# Mutating a minibinder against a Bacteroidota HPt domain-containing protein

The target is an HPt domain-containing protein from unclassified Bacteroidota.

Target sequence: MIQRDYLMRQVQSLIQALQEVLDLHRQGQADAALHAVHRALGTLDENAPGALRERPLREVLAFCQRGEAFQPELATAVADLLKVEGDVLAGQDRGAEARKSYARALLLRRRATAEGAPRSLDAAEETATLEARLSGDALARIKRVAEEAA

Starting binder sequence: ESFNEIIRKFEEEFRRRAEEKRKEGGLTEKKAKEIYEELMEKYSPSNEVAYYFQRYFYKFLYKNAKYLNQ

In silico complex, binder last:
């Protein structure tokens, strides 16, 4: 079992990475922003190469588990990075890839809420934004997977 | 106060103070950071709560970058 202090240090590291990614994106440095996302997510599991957006939905949920427990704080941080990744990809005219990032971000947010993440104004706004970017079929699949794994 | 209530109070108070600064002559990134620091001091949050305050602040800066006066 991972201690809460250790887990929260990992989460805080992802928030700092989010700041870097957001700054790079604002500066128009799309490739650097994508690399920063992948580097940050890679520090959590060096045995999971490749983009998290390409992983099966269940594996993305597993990425945010520690021991036998899903970690809502970790999932929320990962979802933020995936959402910004989607924004960067969309800006590069890579819409199909962007939708993969958005879907995984939404999946993680829905599961995090089910596991006790705050029902904040930010959470509601981000969920609505992600839902607006995905098809009804994708939304139904994400909801099913998020609930099935609970 | 519950976990949800504390985070929502922070979000609402931050937005209110940011709007006040916008009306007074414009919101800069520096002024937004001052609001954030004042609220962090006011609430003296635990690490878990501080995480949500911090990510809200960074996302606010990102979402509003076009409209922040420098």
């Amino acid at each position: 079992m991972i201690q809460r202090d250790y887990l929260m240090r990992q989460v805080q590291s992802l928030i700092q990475a989010l700041q870097e990614v957001l700054d790079l994106h604002r500066q128009g440095q799309a490739d650097a922003a994508l690399h920063a996302v992948h580097r940050a997510l890679g520090t959590l599991d060096e045995n999971a190469p490749g983009a998290l957006r390409e992983r099966p939905l269940r594996e993305v949920l597993a990425f945010c588990q520690r021991g036998e427990a899903f970690q809502p704080e970790l999932a929320t941080a990962v979802a933020d990075l995936l959402k910004v990744e989607g924004d960067v990809l969309a800006g590069q005219d890579r819409g199909a890839e962007a939708r993969k990032s958005y879907a995984r971000a939404l999946l993680l947010r829905r599961r995090a809420t089910a596991e006790g993440a705050p029902r904040s104004l930010d959470a509601a706004e981000e969920t609505a934004t992600l839902e607006a970017r995905l098809s009804g079929d994708a939304l139904a699949r994400i909801k099913r997977v998020a609930e099935e794994a609970a | 106060e519950s976990f949800n209530e504390i985070i929502r109070k922070f979000e609402e108070e931050f937005r209110r103070r940011a709007e006040e600064k916008r009306k007074e002559g414009g919101l800069t990134e520096k002024k937004a950071k001052e609001i954030y620091e004042e609220l962090m001091e006011k609430y003296s949050p635990s690490n878990e709560v501080a995480y949500y305050f911090q990510r809200y602040f960074y996302k606010f800066l990102y979402k509003n970058a076009k409209y922040l006066n420098q």

All structures and binding effects here are computed estimates that only experiments could confirm.

## L68->F

The mutation L68->F, at the end of the binder's third helix, was predicted to boost binding. Neither side chain touched the target consistently, and binder K59 and Y62 lost contacts with target E126 and R26, so the contacts did not explain the gain. This design became the parent sequence.

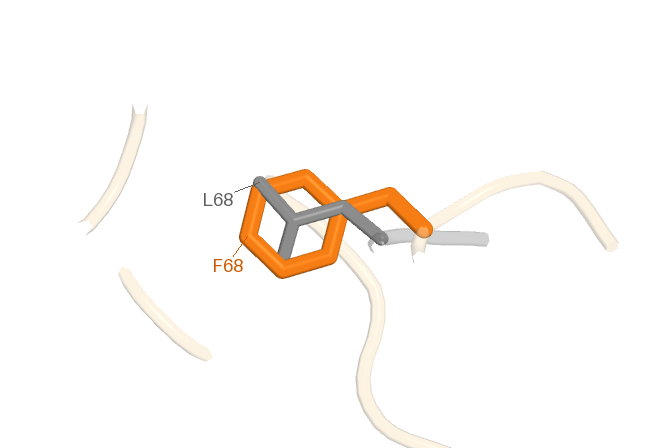
L68->F, with no target residue close enough to draw; close-ups show the old side chain in gray, the new in orange and target residues in blue. Only one of the repeated predictions is pictured each time, with dashes for its possible hydrogen bonds; the text counts only contacts that most of the models share.

## N47->E

With N47->E in helix 3, predicted affinity was higher, and the mutation was carried forward. Neither residue made a lasting target contact, but binder Y62 again rested against target R26. Any benefit was probably indirect.

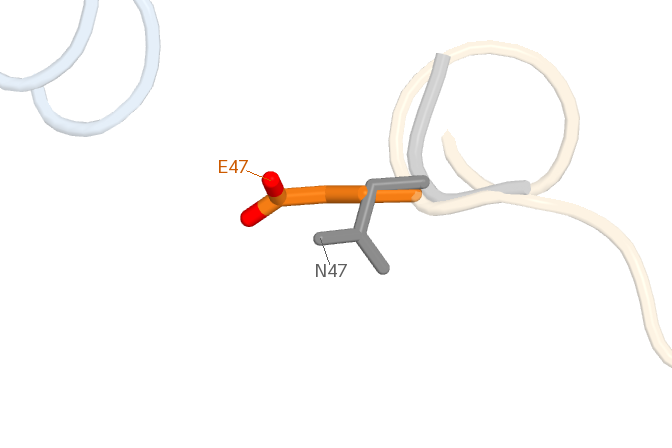
N47->E, with no target residue near enough to show.

## Y52->G

Y52->G in helix 3 was computed to be strongly unfavorable and was dropped. The tyrosine had lain against P118 in a target loop. Glycine offered nothing in its place, and binder I7 lost its contact with P118 too. Aromatic rings stack well on proline, while glycine tends to loosen helices, so both effects may have contributed.

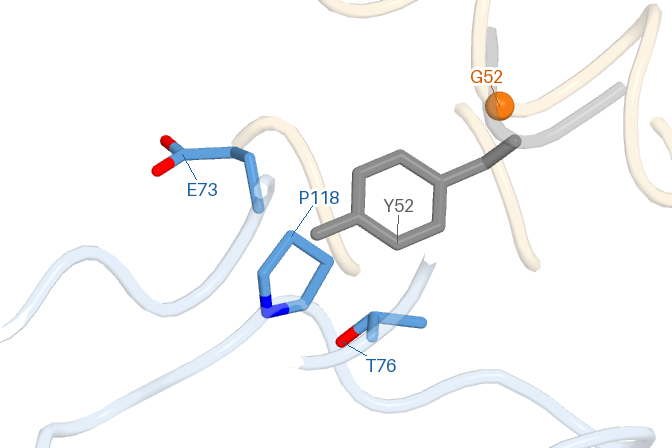
Y52->G beside target E73, T76 and P118.

## I7->V

I7->V in helix 1 left predicted affinity essentially unchanged, so the parent sequence stayed. Valine is one carbon smaller than isoleucine but still reached target P118, suggesting that the extra carbon was dispensable.

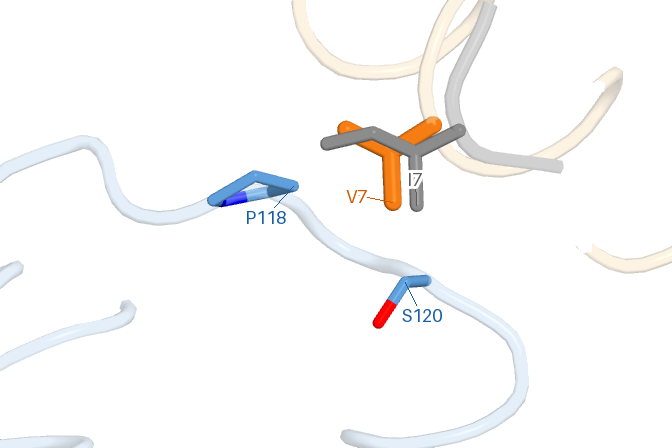
I7->V near target P118 and S120.

## Y58->H

Y58->H in helix 3 gave a much poorer predicted binder, which was set aside. Tyrosine had covered target I15 and Q19 and hydrogen-bonded to Q19, whereas histidine only leaned on Q19. The salt bridge from binder E29 to target R26 also disappeared. A small polar ring may be a poor partner for this partly hydrophobic stretch of target helix.

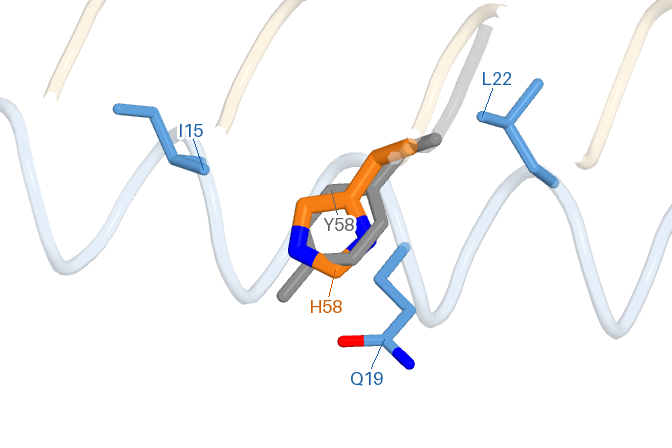
Y58->H facing target I15, Q19 and L22.

## Y56->K

The calculation strongly disfavored Y56->K in helix 3, and it was not kept. Tyrosine had only grazed target D122, yet with lysine no reliable bound arrangement emerged. So faint a contact could hardly explain this; the ring may instead have supported the binder's own fold.

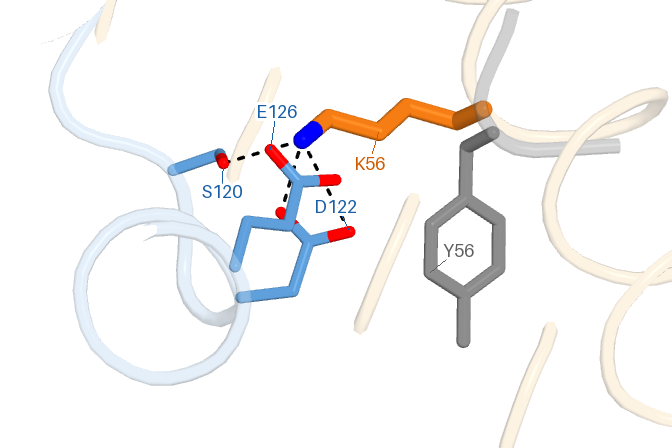
Y56->K near target S120, D122 and E126.

## Y58->L

Y58->L was predicted to diminish binding, leaving the parent sequence in place. Leucine touched target Q19 without the hydrogen bond or the I15 contact, and binder R55 also came away from I15. The penalty was smaller than for histidine, perhaps because leucine is nonpolar, but hydrophobicity alone was not enough.

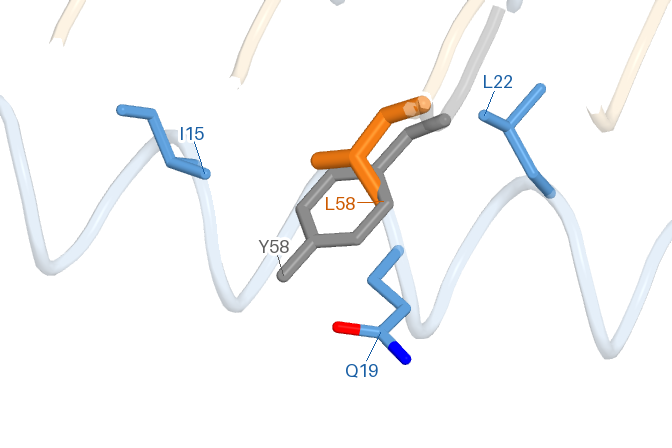
Y58->L opposite target I15, Q19 and L22.

## N4->F

Predicted affinity was far lower with N4->F in helix 1, so asparagine stayed. Both residues contacted target P118, but phenylalanine could not supply the hydrogen bond to the backbone of target R119. Binder I7 also lost P118, and binder Y51 lost target M8 and V11. The bulky ring seemed to both remove a polar anchor and shift the binder.

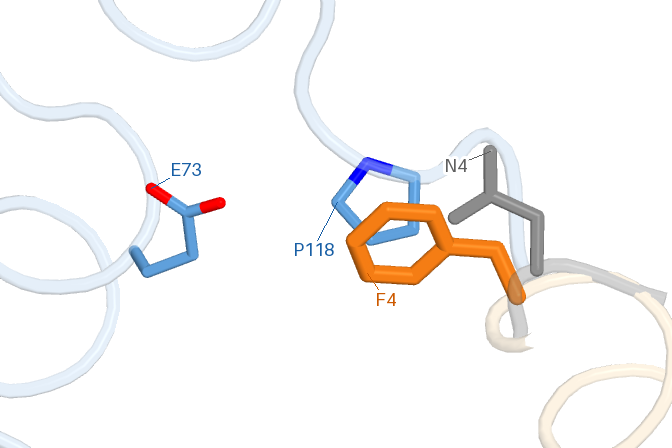
N4->F near target E73 and P118, with the old binder laid onto the new pose.

## E11->L and E48->D

Together, E11->L in helix 1 and E48->D in helix 3 were computed to be highly unfavorable and were discarded. Binder E11 had nestled against target S120 and L121, hydrogen-bonding to the backbone of L121 and D122. Binder E48 had formed a salt bridge with target R4, while lying near the like-charged E73.

The new design could not be placed on the target with confidence. Leucine cannot make those side-chain hydrogen bonds and aspartate has a shorter reach, but their effects could not be separated.

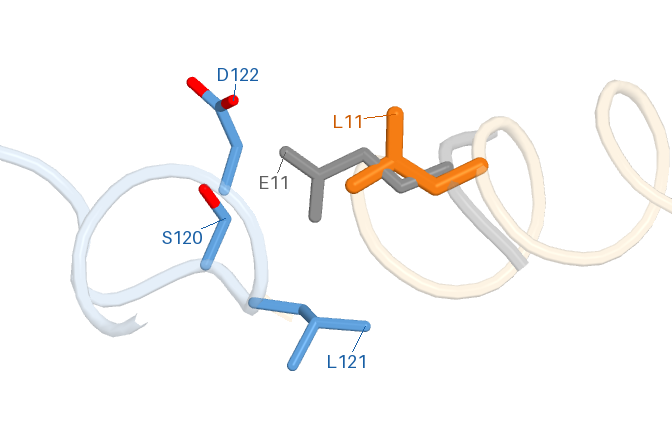
E11->L beside target S120, L121 and D122.

## E11->L and K59->H

Pairing E11->L with K59->H in helix 3 was predicted to diminish binding sharply, and neither was kept. Again, no dependable complex emerged. Binder K59 had formed salt bridges with target D80 and D122, despite the positive R109 nearby, and a shorter, mostly neutral histidine would struggle to replace them. E11->L was common to this design and the previous one, making it a suspect, but it was never tested alone.

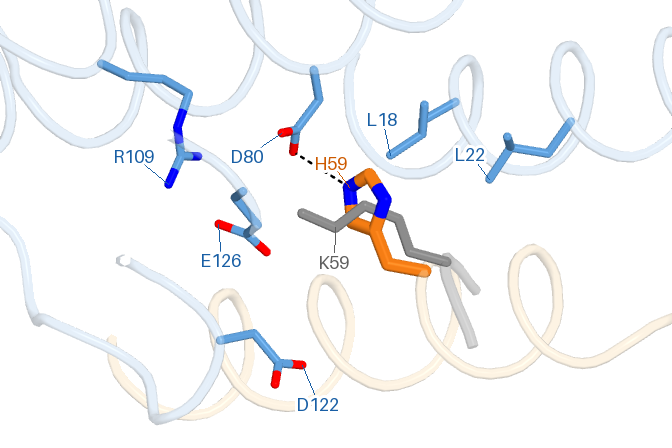
K59->H among target L18, L22, D80, R109, D122 and E126.

## F3->P

F3->P, at the start of helix 1, was favored by the calculation and joined the parent sequence. Neither residue held a steady target contact in this comparison. Farther away, binder R55 gained contact with target L18 and hydrogen bonds to T76. Proline is often comfortable in a helix's first turn and may have subtly changed how the binder sat.

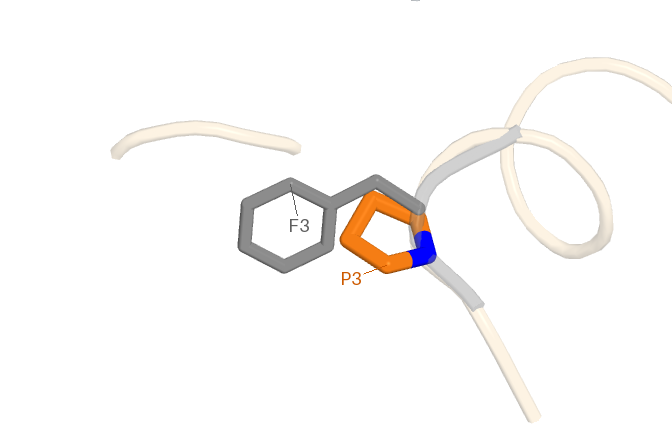
F3->P, with no target residue within drawing range.

## Y62->E

Y62->E in helix 3 made a far poorer predicted binder and went no further. Tyrosine had spread across target L22, H25 and R26, with a hydrogen bond to H25. Glutamate kept only L22 and formed no salt bridge with R26. This patch appeared to value a broad ring over a complementary charge.

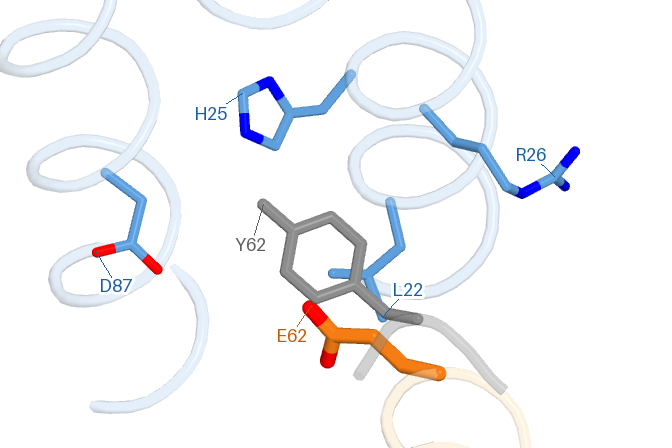
Y62->E with target L22, H25, R26 and D87.

## Y58->I

The calculation was indifferent to Y58->I, which was not adopted at this point. Isoleucine contacted target L18 and Q19, giving up I15 and the hydrogen bond, and binder E29 lost its salt bridge to target R26. Histidine and leucine had suffered the same losses, so those alone could not explain their penalties. Isoleucine's branched shape may simply have fitted better.

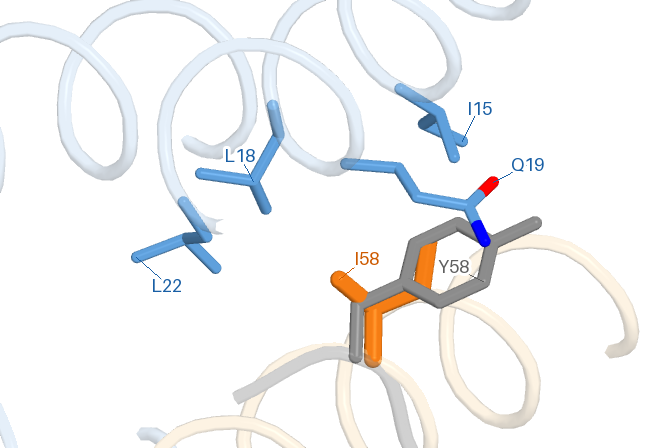
Y58->I facing target I15, L18, Q19 and L22.

## N4->D and F68->Q

Combining N4->D with F68->Q had a neutral predicted effect, and the parent sequence was retained. Aspartate preserved the contact with target P118 and the hydrogen bond to the R119 backbone, and packed against R119 as well. Binder F68 had only brushed target R26, and glutamine made no persistent contact. The result was consistent with position 4 suiting a small polar residue, although opposing effects could have cancelled.

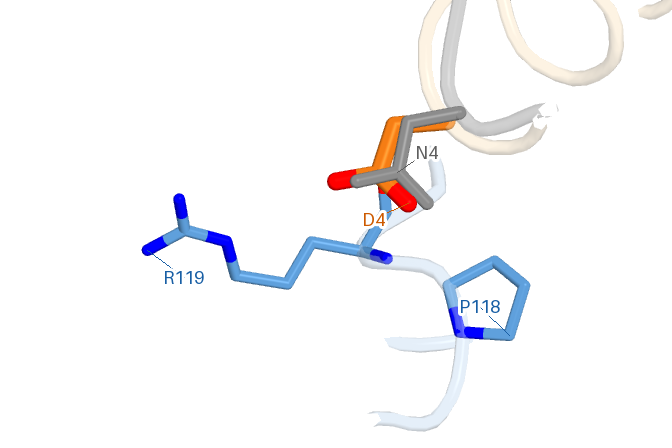
N4->D next to target P118 and R119.

## M40->E

M40->E in helix 2 was computed to be unfavorable and was left behind. Neither residue engaged the target, yet binder E29 lost target R26, and binder R55 traded its L18 contact and T76 backbone hydrogen bond for a salt bridge with D122. Replacing a hydrophobic residue with a charged one may have disturbed the packing between the binder's helices.

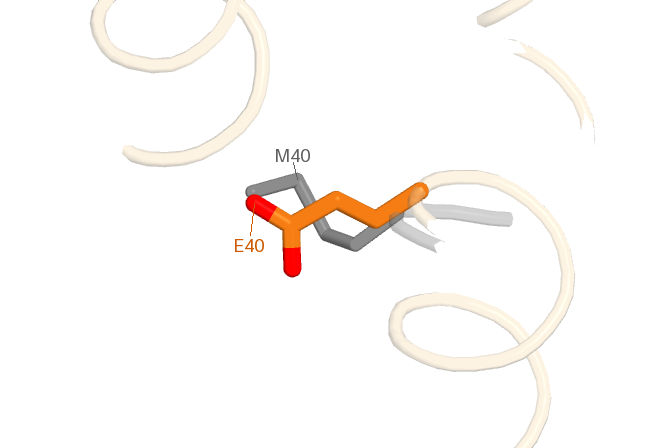
M40->E, with no target residue close enough to appear.

## I7->V and Y58->I

With both I7->V and Y58->I, predicted affinity was higher, and this design became the parent sequence. Valine stayed on target P118, and isoleucine now touched both I15 and Q19, without tyrosine's hydrogen bond. Binder E11 exchanged its hydrogen bond to the target D122 backbone for one to S120, while binder R15 switched its salt bridge from E125 to D122.

Each mutation had been neutral alone, although I7->V was tested before F3->P arrived. Two smaller side chains may together have let the binder settle differently.

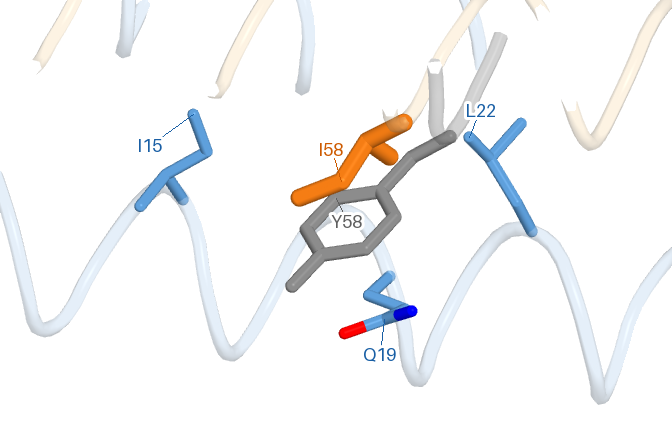
Y58->I against target I15, Q19 and L22.

## P3->Y

P3->Y was disfavored by the calculation, so proline remained. Tyrosine packed against target P118, which proline had scarcely reached, but binder Y52 lost its hydrogen bond to target E73. Proline had now outperformed two aromatic residues here, suggesting that its effect on the helix start mattered more than extra contact.

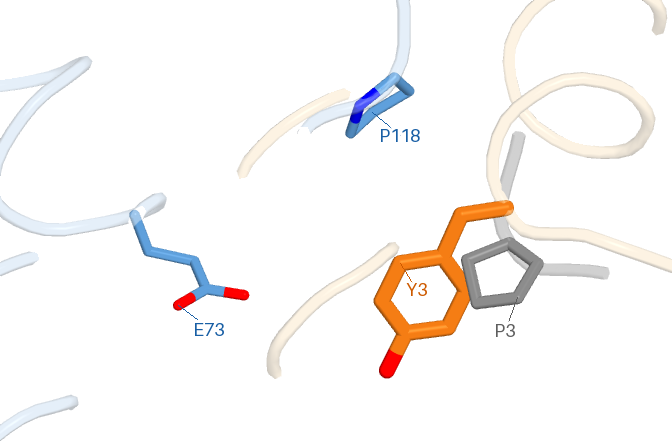
P3->Y near target E73 and P118.

## I58->M

I58->M was predicted to diminish binding and was not retained. Methionine reached target L18, Q19 and L22 but left I15, and binder E48 lost contact with target M8. Its long, flexible chain may have fitted less snugly than compact isoleucine.

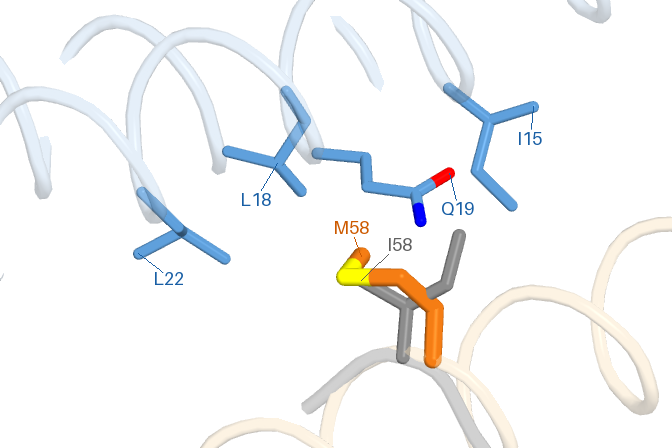
I58->M among target I15, L18, Q19 and L22.

## The final design and what the target wants

The best design carried F3->P, I7->V, N47->E, Y58->I and L68->F. It was a far better predicted binder than the starting sequence, with a confidently modelled interface.

Final binder sequence: ESPNEIVRKFEEEFRRRAEEKRKEGGLTEKKAKEIYEELMEKYSPSEEVAYYFQRYFIKFLYKNAKYFNQ

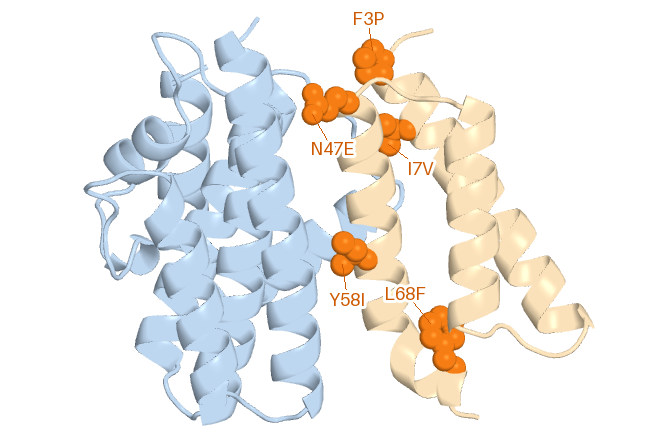
The final complex, with the target in pale blue, the binder in pale orange and side chains that differ from the start as orange spheres.

At the target's P118 loop, the predictions favor a small hydrogen-bonding residue at binder position 4, valine or isoleucine at 7, and tyrosine at 52. They also support keeping binder E11 against target S120 and L121, though it was only changed in pairs.

Along the target's helices, they favor tyrosine at binder position 62, over L22 and R26. Position 58, over I15 and Q19, suits tyrosine or isoleucine, with isoleucine best alongside V7. In the final model, binder Y51 covered target V11, I15 and T76, and binder E48 paired with target R4. Binder R15, R55, K59 and K63 met the acidic patch of target D80, D122 and E126. None of these supporting residues was tested individually.

Away from the main contacts, the calculations favor binder P3, M40, E47, Y56 and F68. They argue against aromatics at 3 or 4, glutamate at 40 or 62, glycine at 52, lysine at 56, and histidine, leucine or methionine at 58.